The target was bS6, a protein of the small ribosomal subunit, from Candidatus Shapirobacteria. Its site comprised a helix, the loop and strand following it, and part of a second helix.

Target sequence: MNSKIMYEVTVVFVPKTEEKTTEMVFSKLETLLIVANLEKKDHLGLKELSYSMKGNKKGDFWMLTVVSDKTLKLNEVNLFLNREPSVIRYLVIKK

Starting antibody Fv: VH: QITLKESGPTLVKPTQTLTLTCTFSGFSHDYLDLMISWIRQPPGKALEWLALIIYDDEKFNNPSLKSRLTVTKDTSKNQVVLTMTNMDPVDTATYYCARMANFTGFDYWGQGTLVTVSS VL: DIQMTQSPSSLSTSVGDRVTITCRASQGISINLAWYQQKPGKAPKLLIYEASKLASGVASRFSGSGSGTDFTFTISSLQPEDVATYFCQQKNNGTYTFGQGTKLEIK

Computed backbone of the complex, before any changes:
């Protein structure tokens, strides 16, 4: 019997990133997460960073909660988010 | 800019195999954008999802039709191909290909092609 | 397998009226619900995704709400061009199911 695996995916965008750009990033992230069910997608808002990241003192925080009975492609998620210019930080937590 | 178009036979005899091609254009060169589904609609009835194929050839099929469906792609030709075996008059429908936009929705659809299954 | 039940099956109302259509899922689907408009002879058009998000280029009079099993689609002020059939659609574990539709007419 397969157990469900919960993942929390936090993505921090450059402030003032256009909505269509954030939608494009999430669309591509969805391809990598297609086996999962989206439980929650929270826009946490603009928050100060503890130090400047890629020239930014603030970030626009989002958090997705997804549930899967299969292991997600975390290496590919890391590769994708690392190369996205609009993303200044991200964190994937398996719960 | 983004377009999808279905092509293939419009008349098929019972027991024959249907092959439909979805030709797409206007997608970015990023292979992560390639999430294409086949969806059909019998005349006057609800839409029925058939299959999804994504960039790495991973496939998701409607369980009720799983044994009859094959979906493949040729990204060099911008094509996704549906093969459906053992056609029956109840399979008469308009067949669409559509792109999946986000976790839940299909944002771009082809115009559809009516396939009639009859003797 | 998740069943989607739409209500009502048809609706006739006046220009300017508020329209409400509901979908109920047989199991919890969180926010994994989309709404489509389909006019005769045309492919469906995505209006709402992730239960409440307005698709690009879609008029703001359309909205969606709900989570879990009960979802609502609203047209705040009906326009003549909104005559169509409206469908909900769910996603669960990589599979998709559509509602049977609601035919909207103007009287």

Binder residues carry a VH or VL label, and unlabelled residues are the target's. Numbering is sequential along each chain. All structures and binding effects here were inferred by computation, not measured. Each step applied swaps to the template, the best design up to that point.

## Step 1

VH D33R came with VL S30N, I31N and N93P. VH Asp33 had no stable contact, while VL Ser30, Ile31 and Asn93 met target Glu39, Leu38 and Asn37, respectively. Predicted affinity decreased sharply. No reliable pose emerged, though proline, lacking an amide hydrogen, may have broken the backbone hydrogen bond to Asn37.

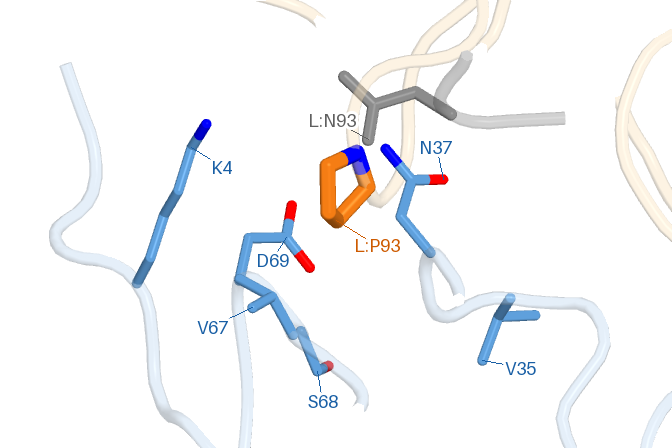
VL N93P near Asn37 and Asp69, with the old side chain gray, the new one orange and target residues blue. Here and below, any dashes link polar atoms that lie close in one sampled model; some don't hold up in repeat predictions, and the text doesn't count them.

## Step 2

VH H29Y, A101G and N102R accompanied VL N93G. VH His29 had no partner, VH Ala101 and Asn102 made backbone hydrogen bonds to target Ser27 and Glu30, and VL Asn93 bonded to Asn37. The variant outperformed the start in silico and became the template. VH Arg102 formed salt bridges with Glu23 and Glu30, plausibly outweighing repulsion from Lys41, and both glycines kept their backbone bonds.

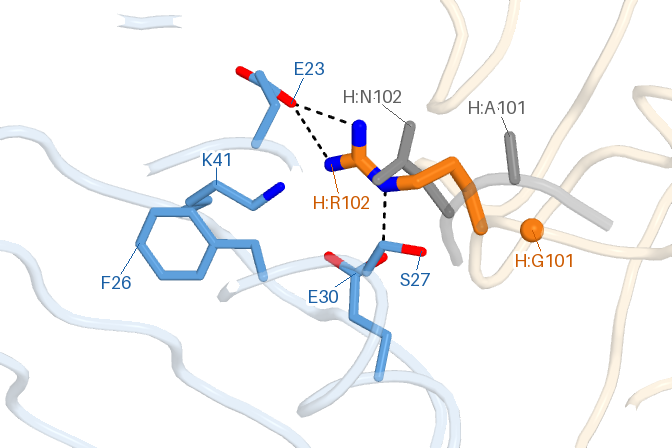
VH N102R and A101G beside Glu23, Ser27, Glu30 and Lys41.

## Step 3

VH Y29D changed a residue without contacts, and VL S30G removed a serine bonded to the backbone of Leu38 and Glu39. Predicted affinity was essentially unchanged, so the template stayed. The glycine only grazed the strand, suggesting that the serine's bonds were dispensable.

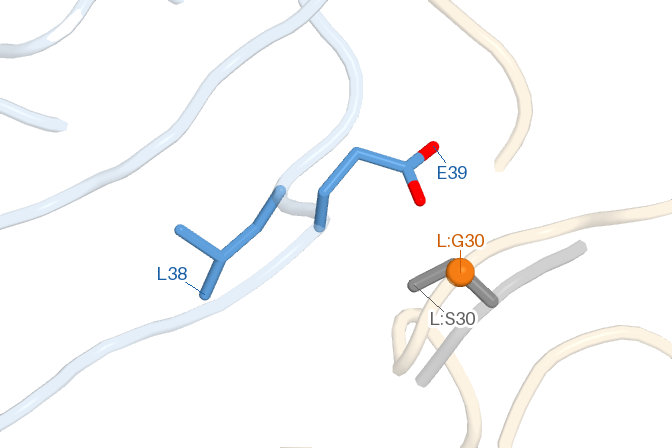
VL S30G beside Leu38 and Glu39.

## Step 4

VH D30T replaced the salt-bridge partner of Lys28, and VL I31P a residue resting on Leu38. The pair was predicted to impair binding. Proline covered Leu38 and Glu39, but the bridge vanished and VH Leu32 let go of Lys28, Thr31 and Phe80, probably the greater cost.

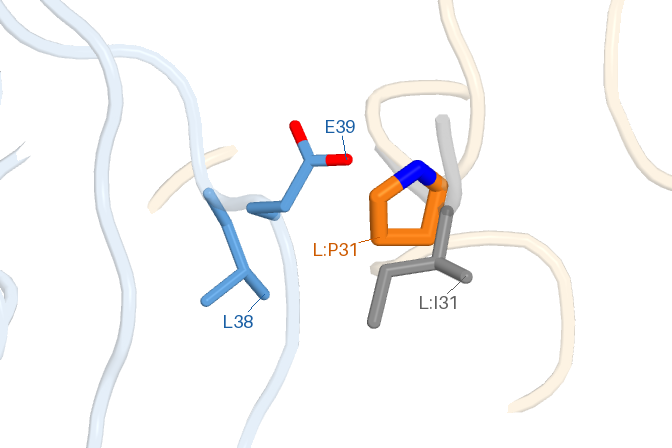
VL I31P against Leu38 and Glu39.

## Step 5

Next came VH M35L and Y55D. The methionine lay against Thr31 and Ile34; the tyrosine covered Thr31 and Leu32 and hydrogen-bonded to Lys73 and Glu76. The predicted effect was negative. Leucine still reached Thr31, but aspartate found no partner, likely being too short and poorly suited to acidic Glu76.

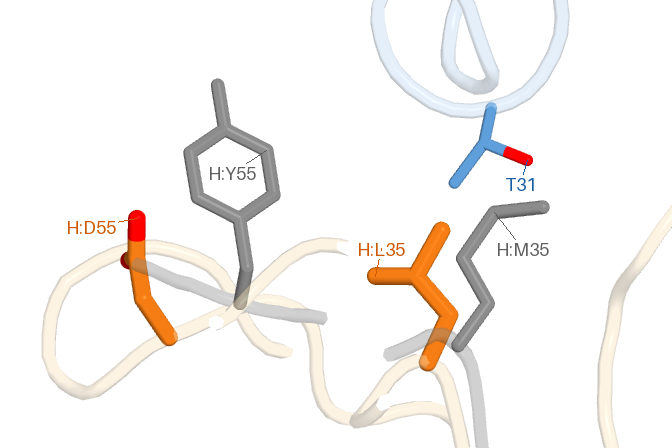
VH Y55D and M35L near Thr31, with the old binder overlaid on the new pose.

## Step 6

VH Y55N, E58A, M100I and R102T replaced that same tyrosine, a glutamate paired with Lys73, a methionine brushing Ile34, and the arginine bridging Glu23 and Glu30. This design underperformed in silico. Isoleucine settled against Ile34, apparently too little return for the lost salt bridges and aromatic contact.

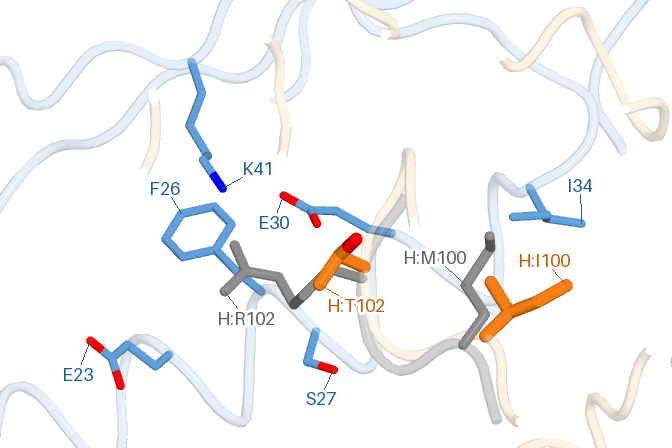
VH R102T and M100I near Glu23, Glu30 and Ile34.

## Step 7

VH Y29M, L52I and F103Y were combined with VL G93S. VH Tyr29 was free, VH Leu52 skimmed Ile34, and VL Gly93 bonded to Asn37. VH Phe103 sat among Glu30, Leu33, Ile34, Leu38 and Val66. Predicted affinity decreased steeply. The new tyrosine bonded to the target backbone but left Ile34 and Val66, and the Lys28 salt bridge disappeared. A hydroxyl may be costly in this greasy pocket, though the swap was never tested alone.

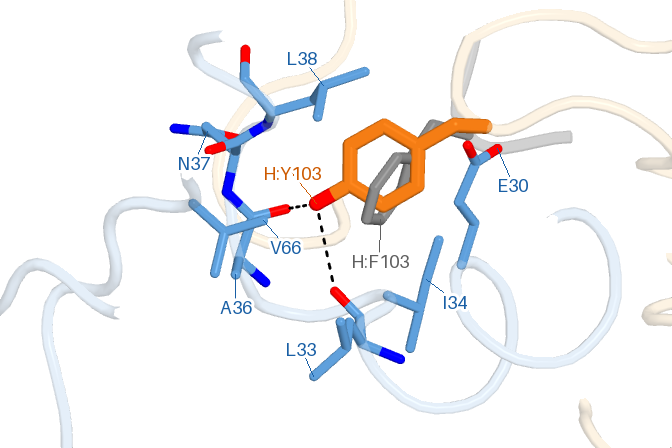
VH F103Y among Leu33, Ile34, Leu38 and Val66.

## Step 8

VH M35L returned with VL S30Y, altering contacts with Thr31 and Ile34 and with Leu38 and Glu39, respectively. Together they were expected to hurt. Leucine kept both contacts and tyrosine stretched along the strand to Lys41, but VH Leu32 lost Thr31 and Phe80. Extra bulk at the strand perhaps unseated VH from the helices.

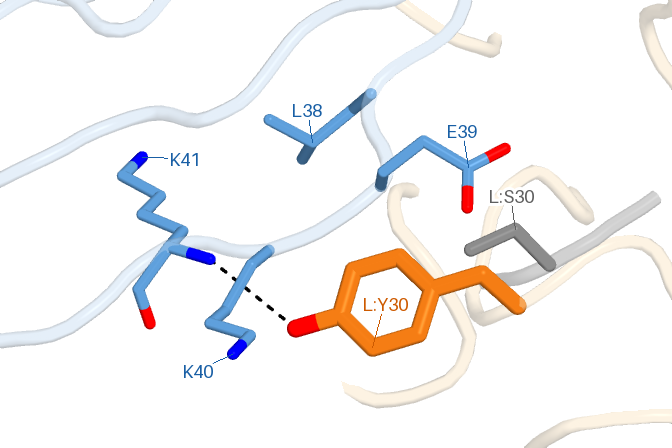
VL S30Y along Leu38, Glu39, Lys40 and Lys41.

## Step 9

VH M35Q and R102G replaced the methionine on Thr31 and Ile34 and the arginine between Glu23, Glu30 and Lys41. Predicted affinity increased, and both swaps entered the template. Glutamine retained only Thr31 and glycine hardly touched the helix, so the contacts offered little explanation. Relief of crowding or of repulsion from Lys41 may have contributed.

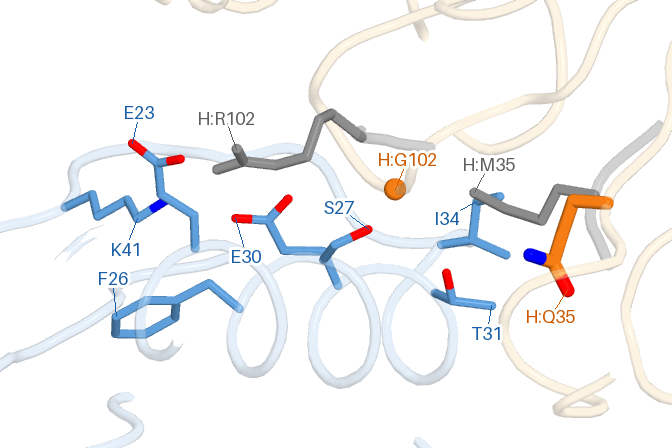
VH R102G and M35Q near Glu23, Glu30, Thr31 and Lys41.

## Step 10

VH D33Q changed a residue grazing Lys28, and VL K53W a lysine close to the like-charged Lys41. The combination underperformed the template in silico. Glutamine gained packing against Met24 and Lys28, and tryptophan met Trp62; these contacts did not account for the decline.

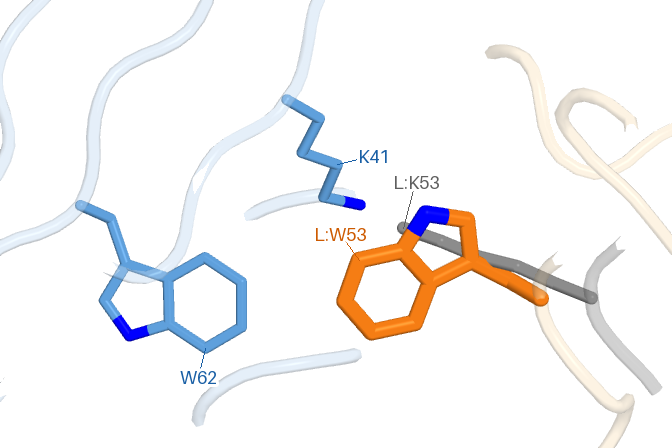
VL K53W near Lys41 and Trp62.

## Step 11

VL S30K and N32R replaced two residues hydrogen-bonded to the Leu38 backbone. The predicted effect was strongly negative, even though both newcomers formed salt bridges with Glu39. The contacts gave no clear cause, although confining two long cations side by side could cost more than the bridges repaid.

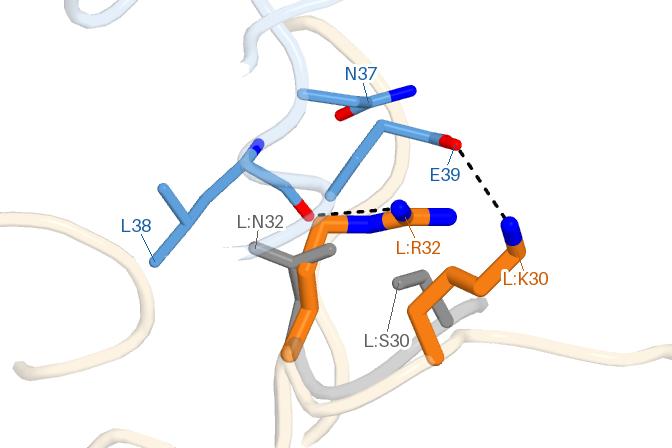
VL N32R and S30K beside Asn37, Leu38 and Glu39.

## Step 12

VH Q35L altered a contact with Thr31, while VH F106R changed a residue with no lasting partner. The pair was predicted to improve binding and was carried forward. Leucine stayed on Thr31, VH Arg106 formed a salt bridge with Glu23, VH Arg99 engaged Glu30 and Ser27, and VH Leu32 regained its bond to Thr31. Pairing both helix glutamates again was a plausible source of the gain.

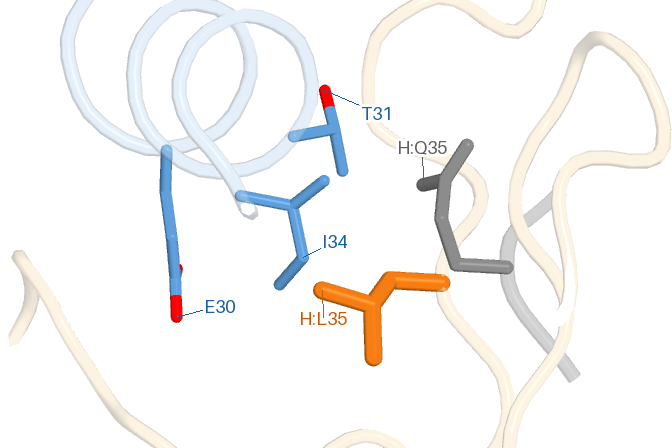
VH Q35L near Glu30, Thr31 and Ile34.

## Step 13

VH G102T enlarged a glycine brushing Glu30, and VL S30G removed the serine bonded to Leu38 and Glu39. Predicted affinity decreased. Threonine bonded to Glu30, while VH Arg99 lost its bridge there. Since VL S30G had seemed tolerable in step 3, threonine was the likelier cause.

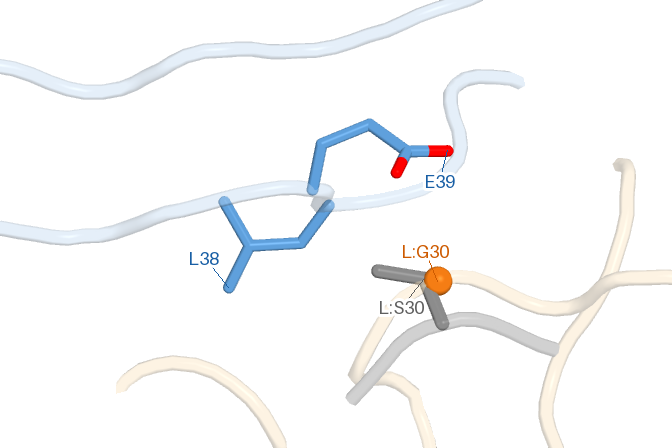
VL S30G next to Leu38 and Glu39.

## Step 14

VH L32G and R106F came with VL G93N and T95L. VH Leu32 held Lys28, Thr31 and Phe80, VH Arg106 held Glu23, VL Gly93 bonded to Asn37, and VL Thr95 was free. The set was expected to hurt badly. VL Asn93 reached Asp69, but the pose shifted, probably because two VH anchors went at once.

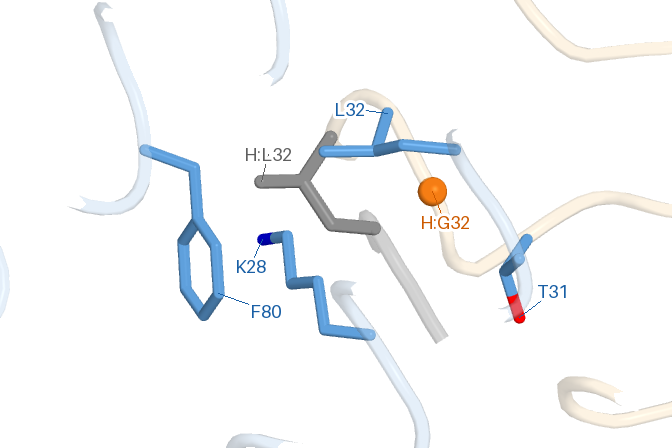
VH L32G beside target Lys28, Thr31, Leu32 and Phe80.

## Step 15

The swaps were VH S28K, I54R, Y55M and G102E. The tyrosine engaged target Leu32 and Glu76, while the others made only glancing contacts, mostly along the first helix. The variant underperformed in silico. Arginine bridged to Glu76, but methionine made no contact and the new glutamate faced Glu30; lost packing and repulsion may have dominated.

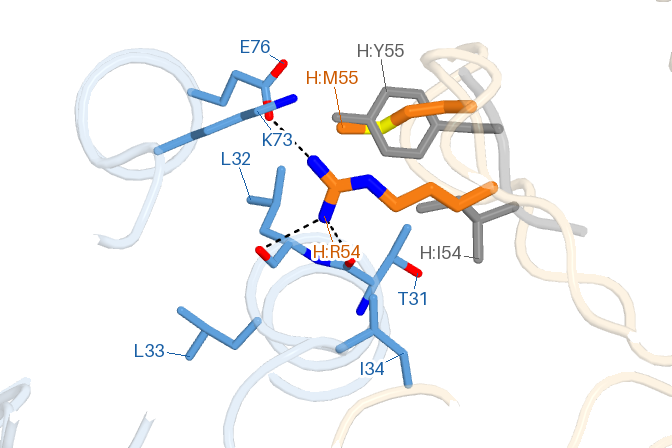
VH I54R and Y55M near target Thr31, Leu32 and Glu76.

## Step 16

VH D56F replaced an aspartate paired with Lys73 but close to Glu76, and VL N92Y an asparagine bonded to Asn37. These swaps were predicted to impair binding. Both rings traded polar bonds for packing, and VH Tyr55 lost target Leu32 and Glu76, perhaps crowded by its new neighbor.

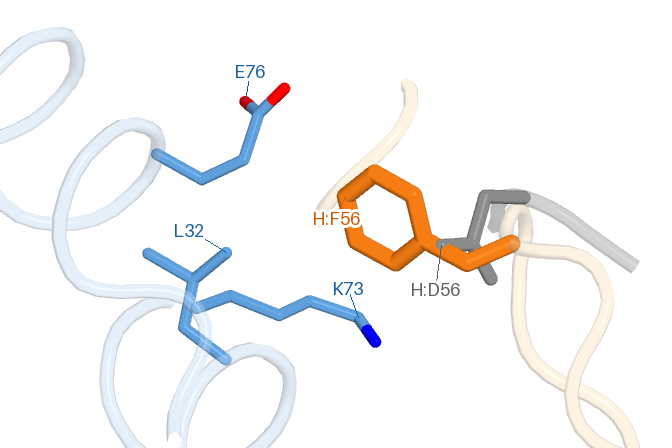
VH D56F against target Leu32, Lys73 and Glu76.

## Step 17

VH I54T changed a residue skimming Thr31, Ile34 and Lys73, and VL S30V the serine on Leu38 and Glu39. The predicted effect was about neutral, and the template was retained. Threonine rested on Thr31 and valine on Glu39, again suggesting that the serine's hydroxyl mattered little.

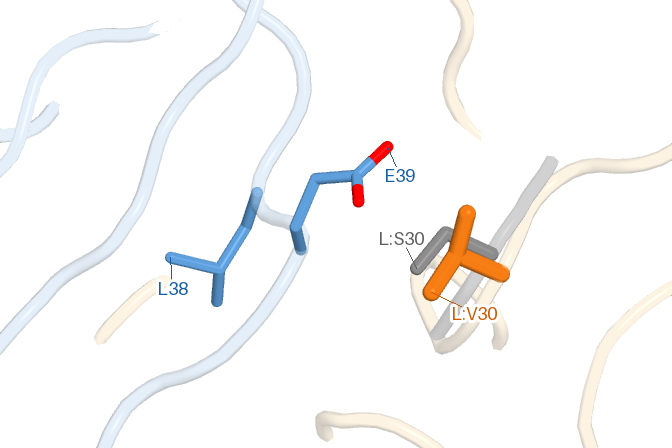
VL S30V beside Leu38 and Glu39.

## Step 18

VH L34A, M100F and G102K accompanied VL N92T. The leucine grazed Thr31, the methionine was free, the glycine brushed Glu30, and the asparagine bonded to Asn37. Predicted affinity decreased. Lysine reached Glu30 and Ala36, but the Asn37 bond, the Lys28 bridge and the hold of VH Leu32 on Thr31 and Phe80 were lost, likely outweighing that gain.

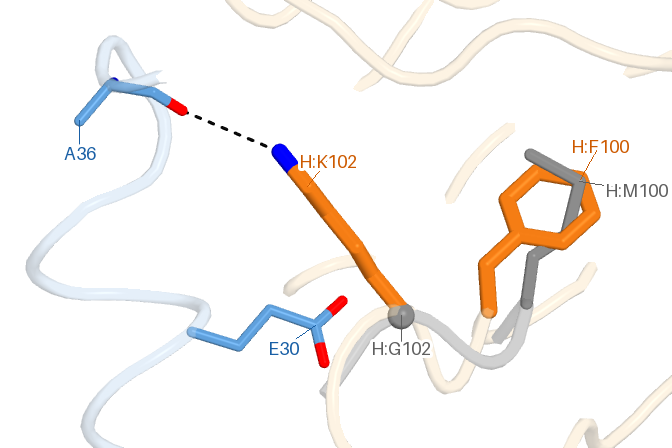
VH G102K and M100F near Glu30 and Ala36.

## What the predictions favored

The best design came from step 12 and carried VH H29Y, M35L, A101G, N102G and F106R with VL N93G. It far outperformed the start in silico, with a confidently modelled interface.

Final sequence: VH: QITLKESGPTLVKPTQTLTLTCTFSGFSYDYLDLLISWIRQPPGKALEWLALIIYDDEKFNNPSLKSRLTVTKDTSKNQVVLTMTNMDPVDTATYYCARMGGFTGRDYWGQGTLVTVSS VL: DIQMTQSPSSLSTSVGDRVTITCRASQGISINLAWYQQKPGKAPKLLIYEASKLASGVASRFSGSGSGTDFTFTISSLQPEDVATYFCQQKNGGTYTFGQGTKLEIK

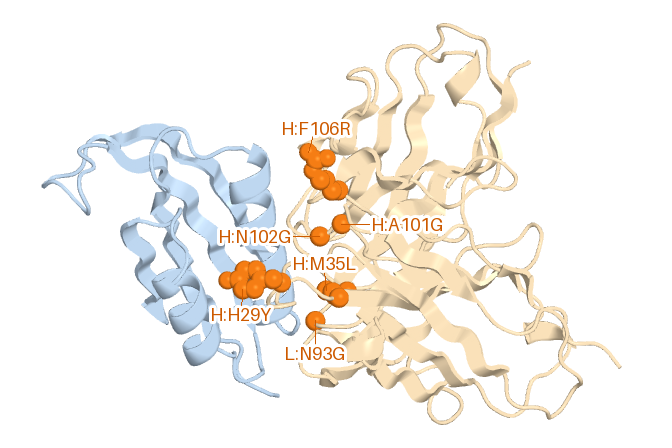
The final complex, with the target pale blue, the binder pale orange and side chains that differ from the start as orange spheres.

The predictions favored a hydrophobic center: VH Phe103 in the pocket by Leu38 and Leu64, VH Leu32 on Phe80, and VH Tyr55 on target Leu32 with a bond to Glu76. VH Phe60, never varied, covered Ile34 and Val35. Complementary charges surrounded this center, with VH Asp30 facing Lys28, VH Asp56 and VH Glu58 facing Lys73, and VH Arg99 and VH Arg106 facing the target's Glu30 and Glu23. Glycine fared best at VH 102, and the strand suited compact residues such as VL Asn32, VL Asn92 and VL Gly93.

Because swaps always came in groups, these preferences remained inferences. The predictions argued against bulky or cationic residues at VL 30 and 32, proline along the strand contact, a hydroxyl on VH Phe103, and trimming VH Leu32 or VH Tyr55. New contacts seldom raised predicted affinity when those anchors loosened.